Antibody substitutions against an EthD domain-containing protein

The target is an EthD domain-containing protein from Pleosporales, possibly a single domain of it: MSTQSVAIVVAYPSTHPETSEPLQFNMSYYLSHHLPLIERVWAPYGLQSWSINEFQNPCPLTGKTPPYLVQATVYFDTLENFRIALEKAVAETGPDLENFSNVQPVVWVGGEKGTGVVEGVVQ

The starting binder is an antibody Fv: VH: QVQLVQSGAEVKKPGASVKVSCRASGYSDGINFIHWVRQAPGQGLEWMGWSILSSDVTNYTQKFQGRVTLTTDTSINTAYMELSRLRPDDTAVYYCARQTYLIGVLSPTGPWGQGTLVTVSS VL: QSVLTQPPSASGSPGQSVTISCTGTSNDVGKLLSLSWYQHHPGKAPKLMIYEVKIRASGVPDRFSGSKSGNTASLTVSGLQAEDEADYYCNSIGKKLGLVFGGGTKLTVL

Computed backbone of the complex, before any changes:
């Protein structure tokens, strides 16, 4: 059995694409309520792990507004299992979006193509 | 272009059941919810429940729990709503409506079927 | 539980503006990504007019607009025409993706 995960990237735009309204994202709710919900309802269907990044605005390297301010990555054993999880849990997970975001996310599917650890210096 | 075509009008007696079909035609991507909404004479729109065309996942409003059954036949892309133990106040136009869920994005509800008049009279 | 309250009727003369309200009782209407407005003429299917509070559906004239303030969403019809006479429903997404409809507002064009 392959250990390679499927990565589902969920990214929240910095502004609404139709209305130009700024993103209002409740990170505290997301971490304390939404992600525990996701773990509970998706774990039976192959959820392995997740990570959340919040991007600095403006970006300290470019001085520009990032196109996305929040990115979640969830890892599943297979894409098919993600589809099953999505269907089985959509009634619980779908309505929760409005509790933390005023903008709908964009989504991509990817896979890890490599990893590396730079060995530390002893001393 | 996705269209929803519903079965024809029905006349039923109290105590009977009715089964209304809703066939989705045309191209359709993603997870397709089929909602059932009715409007009795002089009343507003009333949500009854939804099903997912591709699976057996359903949800019902509590008012209709135990009387409504939503099923699908994925081979012909058709959803069914069956309402049992009919009463005269179940006389209404019954609509199906599609809502899509595509990779974390929930569309507004539509398109809608043309409606099916169900008349329940003694 | 979400309840959406609309006035039962509204009216205006041709060319005037009319505003129909939709007030939530237990949910923040202004935060609902799913808040929509439907036009319903008797004998026809409901027609989506506005979604996400203020985005016009395709083919809907500019004279239809949506807005919000606090827990109240509003549909405004400017330049009122006879064909605008219909029932208007606000709609949001409730628990387990159930649909929550307002009671409807009958708009009469005088």
């Amino acid at each position: 059995m392959s250990t390679q995960s499927v990565a589902i990237v969920v990214a929240y735009p910095s502004t609404h694409p139709e209305t130009s309204e700024p993103l209002q994202f409740n990170m505290s709710y997301y971490l304390s309520h939404h992600l525990p919900l996701i773990e509970r309802v998706w774990a039976p269907y192959g959820l392995q792990s997740w990570s959340i990044n919040e991007f600095q605005n403006p970006c300290p390297l470019t001085g520009k507004t990032p196109p996305y301010l929040v990115q979640a990555t969830v890892y599943f054993d297979t894409l098919e299992n993600f589809r099953i999880a999505l269907e089985k849990a959509v009634a619980e997970t779908g309505p929760d979006l409005e509790n933390f975001s005023n903008v709908q996310p964009v989504v991509w599917v990817g896979g890890e193509k490599g990893t590396g650890v730079v060995e530390g210096v002893v001393q | 272009q996705v269209q929803l075509v519903q079965s024809g009008a029905e006349v039923k007696k109290p105590g009977a059941s009715v089964k209304v079909s809703c066939r989705a035609s045309g191209y359709s991507d993603g997870i397709n919810f089929i909602h059932w909404v009715r409007q009795a004479p002089g009343q507003g729109l009333e949500w009854m429940g939804w099903s997912i065309l591709s699976s057996d996942v359903t949800n019902y409003t509590q008012k209709f729990q135990g009387r409504v059954t939503l099923t699908t036949d994925t081979s012909i892309n058709t959803a069914y709503m069956e309402l049992s133990r009919l009463r005269p106040d179940d006389t209404a136009v019954y609509y199906c409506a599609r809502q899509t869920y595509l990779i974390g994005v929930l569309s507004p509800t539509g398109p809608w079927g043309q409606g099916t008049l169900v008349t329940v009279s003694s | 539980q979400s309840v959406l309250t609309q006035p039962p009727s509204a009216s205006g003369s041709p060319g005037q503006s009319v505003t129909i309200s939709c007030t939530g009782t237990s949910n923040d209407v202004g935060k609902l990504l799913s808040l929509s407005w439907y036009q319903h003429h008797p004998g026809k299917a409901p027609k989506l007019m506005i979604y996400e509070v203020k985005i016009r559906a395709s083919g809907v004239p500019d004279r239809f607009s949506g807005s919000k303030s606090g827990n109240t969403a509003s549909l405004t019809v400017s330049g009122l025409q006879a064909e605008d006479e219909a029932d208007y429903y606000c709609n949001s997404i409730g628990k387990k993706l159930g649909l929550v409809f307002g009671g409807g507002t009958k708009l009469t064009v005088l």

Residues are numbered sequentially along each chain, not by an antibody convention. All structures and binding changes here are computational predictions, not observations.

The site centers on a helical stretch of the target from Leu86 to Glu98. The heavy chain covers the target's hydrophobic Leu86, Val90 and Ala91 and makes polar contacts with Glu87 and Lys88. The light chain meets target Glu98 and a loop carrying His16, and both chains reach target Gln104. Each design is compared with the baseline, the best sequence so far.

The first design changes heavy-chain isoleucine 31 to threonine, tyrosine 101 to methionine and isoleucine 103 to leucine, and light-chain glutamate 52 to aspartate. The predicted effect on binding is strongly unfavorable. Heavy-chain positions 31 and 101 both leave target Leu86, although Leu103 now reaches target Val10, Trp42 and Leu86. Light-chain Asp52 loses the hydrogen bonds to target His16 and Gln104, perhaps because it is one carbon too short. The baseline stands.

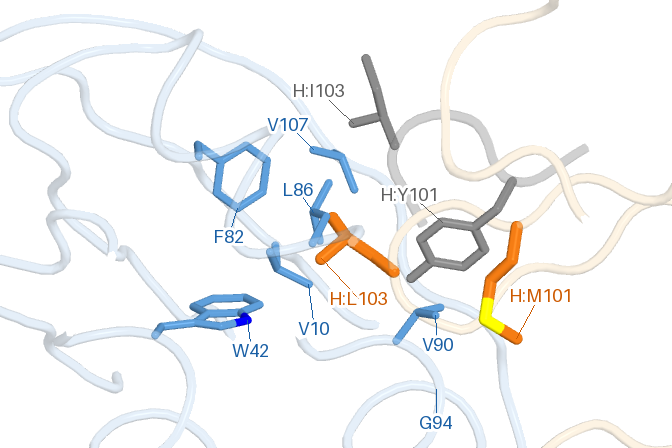
Heavy-chain isoleucine 103 to leucine and tyrosine 101 to methionine near target Trp42, Leu86 and Val90, with the old binder overlaid on the new pose, old side chains gray, new ones orange and target residues blue. Each close-up shows one of several predicted models, with close polar atoms joined by dashes; some don't hold up in repeat predictions, and the text doesn't count them.

Changing heavy-chain serine 55 to lysine and leucine 106 to phenylalanine decreases predicted affinity. Lys55 forms a salt bridge with target Glu87, but neighboring Ser54 loses its hydrogen bond to that residue. Phe106 keeps the backbone hydrogen bond to target Gln104 and adds contact with Gly94. These gains do not explain the decline, and both substitutions are dropped.

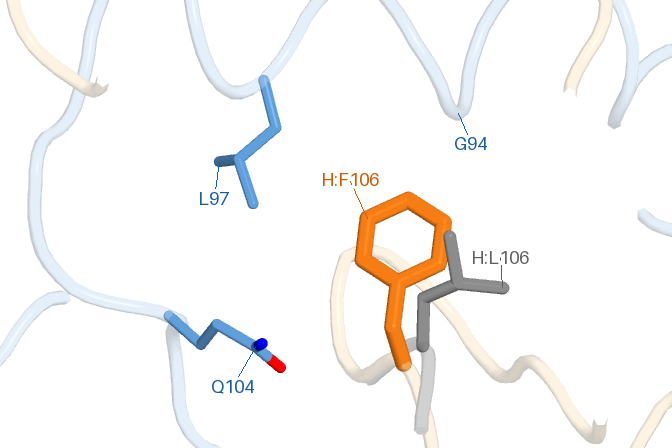
Heavy-chain leucine 106 to phenylalanine beside target Gly94, Leu97 and Gln104.

Light-chain leucine 32 to lysine with isoleucine 93 to phenylalanine looks binding-neutral in the model. Lys32 only grazes target Glu98, where leucine packed, and forms no salt bridge despite its opposite charge. Neither residue at light-chain position 93 holds a steady contact. The baseline is unchanged.

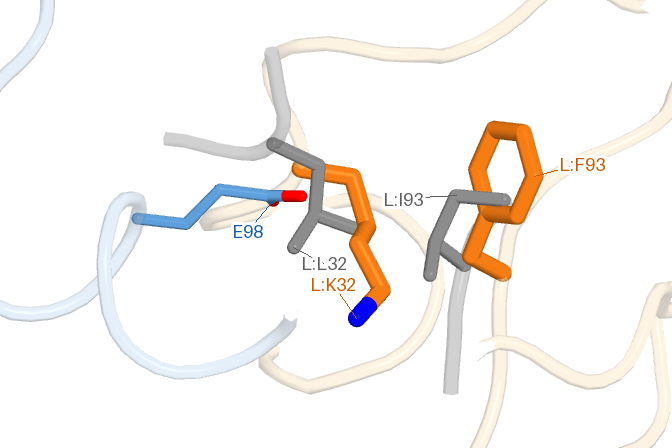
Light-chain leucine 32 to lysine and isoleucine 93 to phenylalanine, with target Glu98.

With heavy-chain glycine 104 to tyrosine and light-chain leucine 33 to arginine, predicted binding is better. The glycine, in CDR-H3, hardly met the target. Tyrosine lies against target His34, Leu97, Phe100 and Pro105 and hydrogen-bonds to His34, suggesting a hollow suited to a ring with a polar tip. Light-chain Arg33 gives up some of leucine's contacts but hydrogen-bonds to the backbone of target Ser101. The pair enters the baseline.

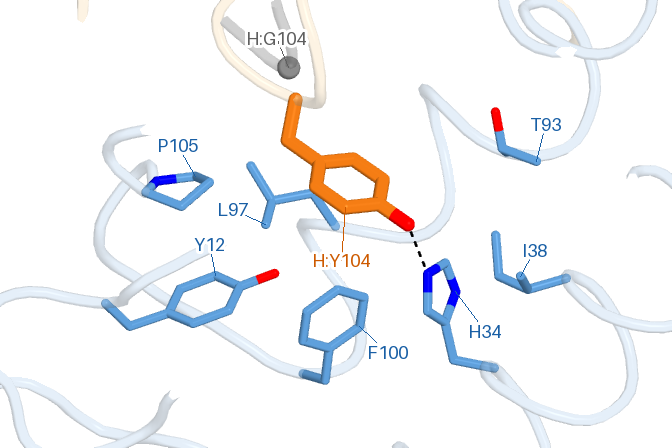
Heavy-chain glycine 104 to tyrosine among target His34, Leu97, Phe100 and Pro105.

A binder bearing heavy-chain tyrosine 101 to leucine and leucine 106 to asparagine, plus light-chain lysine 96 to tyrosine and leucine 97 to arginine, is expected to hold the target far less well than the baseline. The model cannot place it reliably, so its contacts are unknown. Heavy-chain Tyr101 and light-chain Leu97 both covered target Val90 and Gly94, a nonpolar surface that may suit arginine poorly. Nothing is kept.

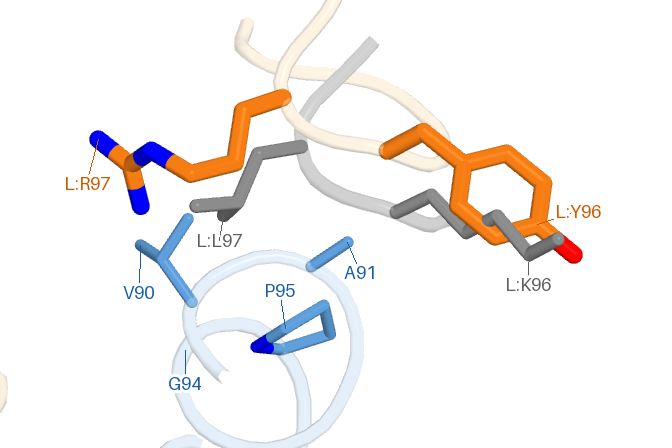
Light-chain leucine 97 to arginine and lysine 96 to tyrosine, with target Val90, Ala91, Gly94 and Pro95.

Together, heavy-chain serine 54 to phenylalanine, valine 57 to serine and leucine 102 to valine leave predicted binding about where it was. Phe54 cannot make serine's hydrogen bond to target Glu87, but Ser57 supplies one, so the changes may cancel. Val102 loses only a faint contact with target Leu86. The baseline stays.

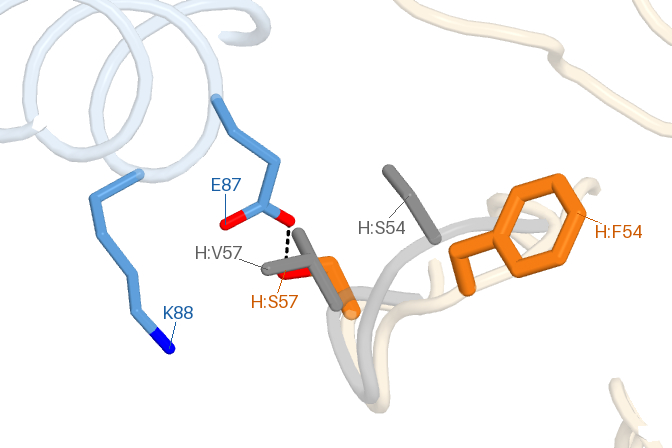
Heavy-chain valine 57 to serine and serine 54 to phenylalanine near target Glu87 and Lys88.

For heavy-chain isoleucine 103 to valine, with light-chain lysine 96 to glycine and leucine 99 to tryptophan, the computed effect on binding is favorable. Heavy-chain Val103 fits against the same hydrophobic cluster as isoleucine: target Val10, Phe82, Leu86 and Val107. Light-chain Gly96 loosens contact with target Ala91, and Trp99, like the leucine before it, has no steady target contact. The contacts offer no clear reason for the gain. All three are carried forward.

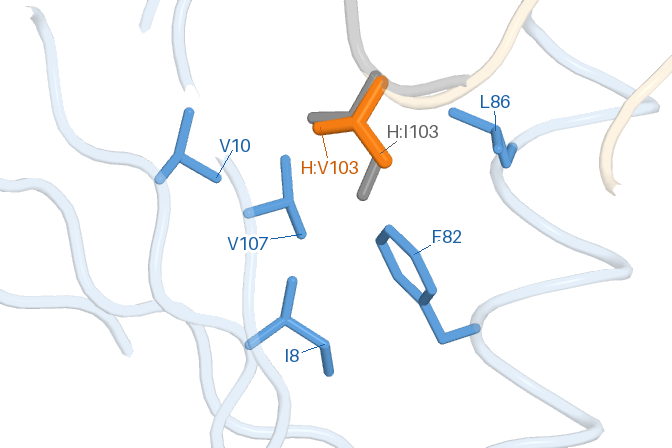
Heavy-chain isoleucine 103 to valine against target Val10, Phe82, Leu86 and Val107.

Changing heavy-chain isoleucine 52 to valine and leucine 106 to phenylalanine, and light-chain isoleucine 55 to phenylalanine and leucine 97 to aspartate, sharply decreases predicted affinity. No reliable pose emerges. Previously, heavy-chain Ile52 rested on target Glu87, and light-chain Ile55 on target Glu18 and Thr19. Light-chain Asp97 brings charge where leucine covered target Val90, Gly94 and Pro95, a plausible but unisolated cause. The design is set aside.

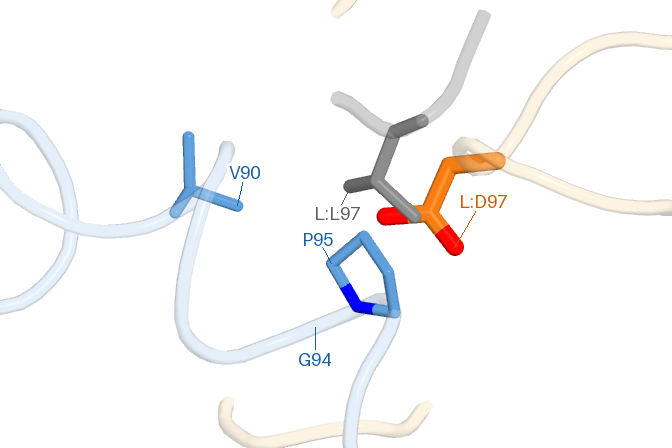
Light-chain leucine 97 to aspartate, with target Val90, Gly94 and Pro95.

Heavy-chain phenylalanine 33 to isoleucine and leucine 106 to tyrosine, with light-chain glutamate 52 to asparagine and glycine 96 to isoleucine, appear to hurt binding in the model. Heavy-chain Ile33 loses the ring's contact with target Val90, and light-chain Asn52 loses the hydrogen bond to target His16. These losses may outweigh heavy-chain Tyr106 reaching target Gly94, while light-chain position 96 stays peripheral. The baseline remains.

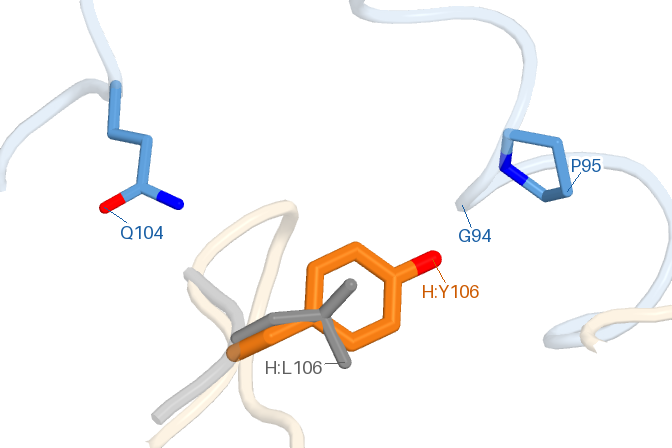
Heavy-chain leucine 106 to tyrosine near target Gly94, Pro95 and Gln104.

Under heavy-chain leucine 102 to phenylalanine, valine 103 to leucine and leucine 106 to arginine, computed binding is much worse. Phe102 gains contact with target Leu86 and Val107, while Leu103 trades target Phe82 and Val107 for Trp42. Arg106, like leucine, only brushes target Gln104. Leu103 also reached target Trp42 in the first design, hinting that it sits differently from the beta-branched valine and isoleucine. None is retained.

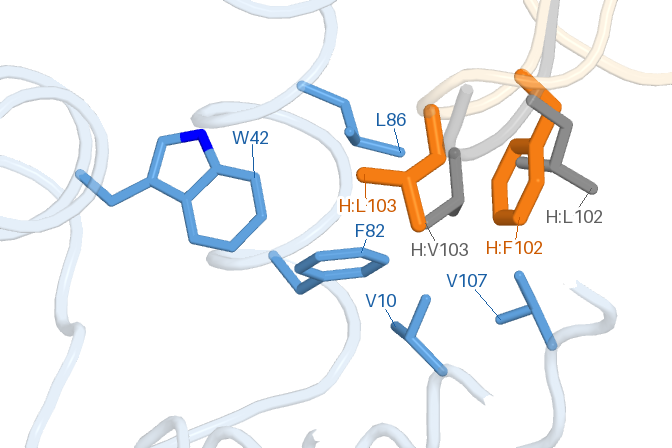
Heavy-chain valine 103 to leucine and leucine 102 to phenylalanine among target Trp42, Phe82, Leu86 and Val107.

A binder with heavy-chain serine 54 to threonine and valine 105 to isoleucine, plus light-chain lysine 31 to arginine and leucine 97 to alanine, is predicted to hold the target better than the baseline. Heavy-chain Thr54 preserves the hydrogen bond to target Glu87, while heavy-chain Ile105 and light-chain Arg31 make only glancing contacts. Light-chain Ala97 withdraws from target Val90, Gly94 and Pro95 and rests on Ala91. Meanwhile, heavy-chain Tyr101 gains target Pro95 and Leu106 regains its backbone hydrogen bond to target Gln104. The small alanine may let the heavy chain settle, though credit cannot be divided. This becomes the baseline.

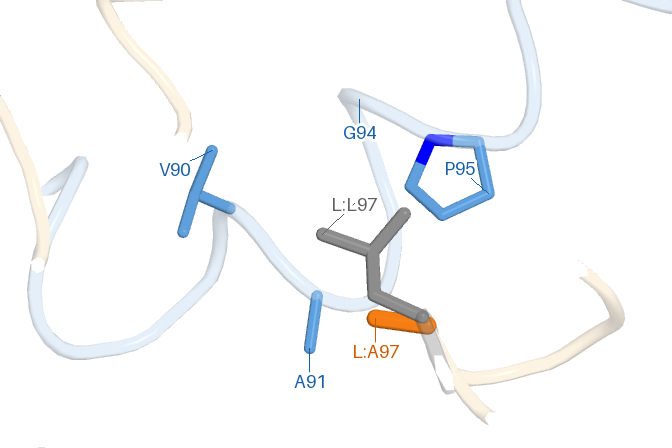
Light-chain leucine 97 to alanine beside target Val90, Ala91, Gly94 and Pro95.

Heavy-chain tyrosine 101 to aspartate and leucine 106 to isoleucine, with light-chain glutamate 52 to isoleucine, greatly reduce predicted binding. Heavy-chain Asp101 abandons target Val90, Gly94 and Pro95, which offer a carboxylate little. Heavy-chain Ile106 touches target Gln104 but loses the backbone hydrogen bond. Light-chain Ile52 has no polar group to engage target His16 or Gln104. The baseline holds.

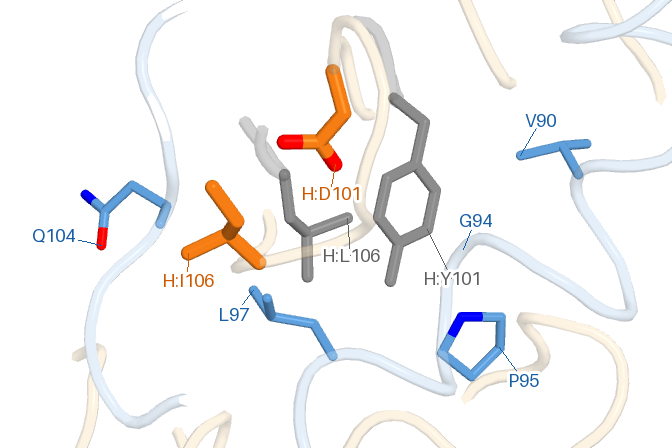
Heavy-chain tyrosine 101 to aspartate and leucine 106 to isoleucine near target Val90, Gly94, Pro95 and Gln104.

Reverting heavy-chain tyrosine 104 to glycine and light-chain arginine 31 to lysine has an unfavorable predicted effect on binding. The hydrogen bond to target His34 disappears along with the ring's packing, and the pose shifts. Since light-chain position 31 only skims the target with either residue, losing tyrosine is the likelier cause. Neither reversion is kept.

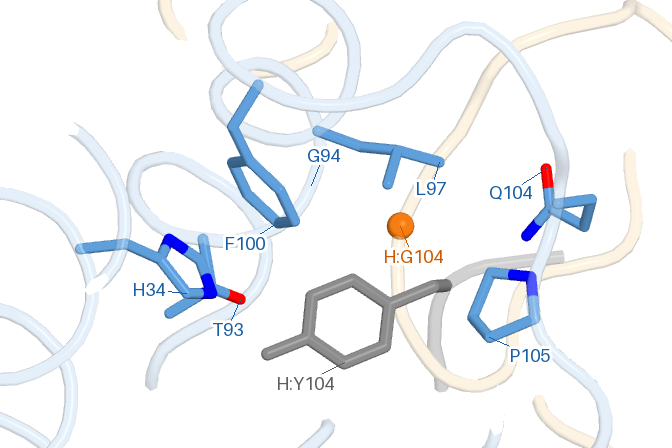
Heavy-chain tyrosine 104 to glycine, with target His34, Thr93, Leu97 and Pro105.

Changing heavy-chain valine 57 to asparagine, and light-chain aspartate 28 to phenylalanine and glycine 96 to isoleucine, does not appreciably alter predicted affinity. Heavy-chain position 57 and light-chain position 28 contribute little contact before or after. Light-chain Ile96 gains target Glu92, but Gly30 loses its backbone hydrogen bond to target Glu98, so gains and losses may balance. The baseline stays.

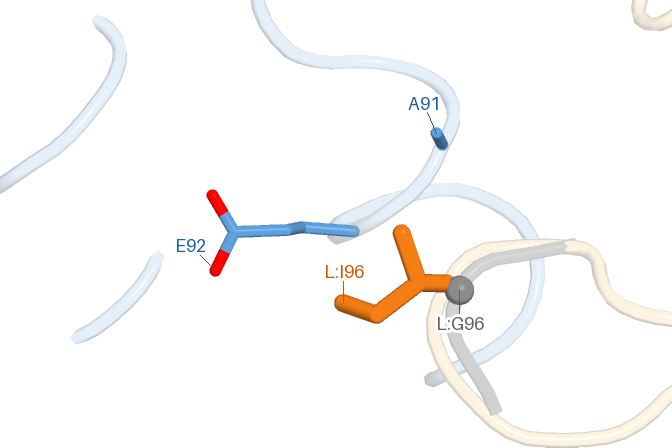
Light-chain glycine 96 to isoleucine near target Ala91 and Glu92.

The best design carries heavy-chain Thr54, Val103, Tyr104 and Ile105, and light-chain Arg31, Arg33, Gly96, Ala97 and Trp99. It is predicted to bind far better than the start, with a confidently modelled interface: VH: QVQLVQSGAEVKKPGASVKVSCRASGYSDGINFIHWVRQAPGQGLEWMGWSILTSDVTNYTQKFQGRVTLTTDTSINTAYMELSRLRPDDTAVYYCARQTYLVYILSPTGPWGQGTLVTVSS VL: QSVLTQPPSASGSPGQSVTISCTGTSNDVGRLRSLSWYQHHPGKAPKLMIYEVKIRASGVPDRFSGSKSGNTASLTVSGLQAEDEADYYCNSIGKGAGWVFGGGTKLTVL

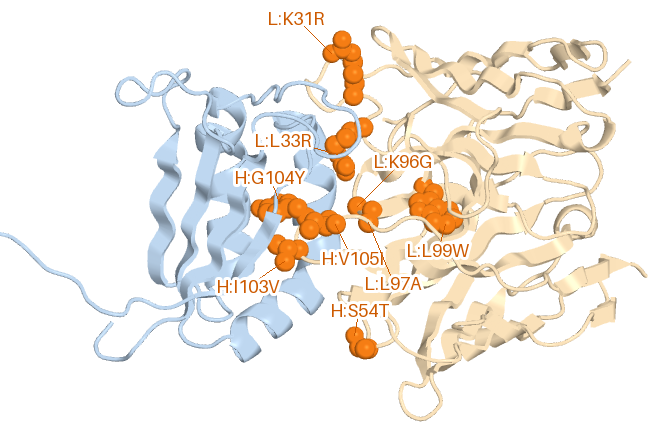
The whole final complex, with the target pale blue, the binder pale orange and side chains that differ from the start as orange spheres.

For this target, the predictions favor a largely hydrophobic CDR-H3. It has tyrosine at heavy-chain 101 over target Val90, Gly94 and Pro95, a beta-branched residue at 103 against target Phe82, Leu86 and Val107, and tyrosine at 104 reaching target His34. Heavy-chain Phe33 and Trp50 and a small, uncharged light-chain residue 97 cover the target's Val90 and Ala91 patch. Around this core, they favor a heavy-chain hydroxyl for target Glu87, heavy-chain Asp56 for target Lys88, light-chain Arg33 for target Glu98, and light-chain Glu52 for target His16 and Gln104.

The predictions argue against charge at light-chain 97, leucine at heavy-chain 103, and replacing heavy-chain Tyr101, Tyr104 or Leu106 or light-chain Glu52. Every design with one of these changes fares worse, though each also carries other substitutions, so no single change is shown to be responsible.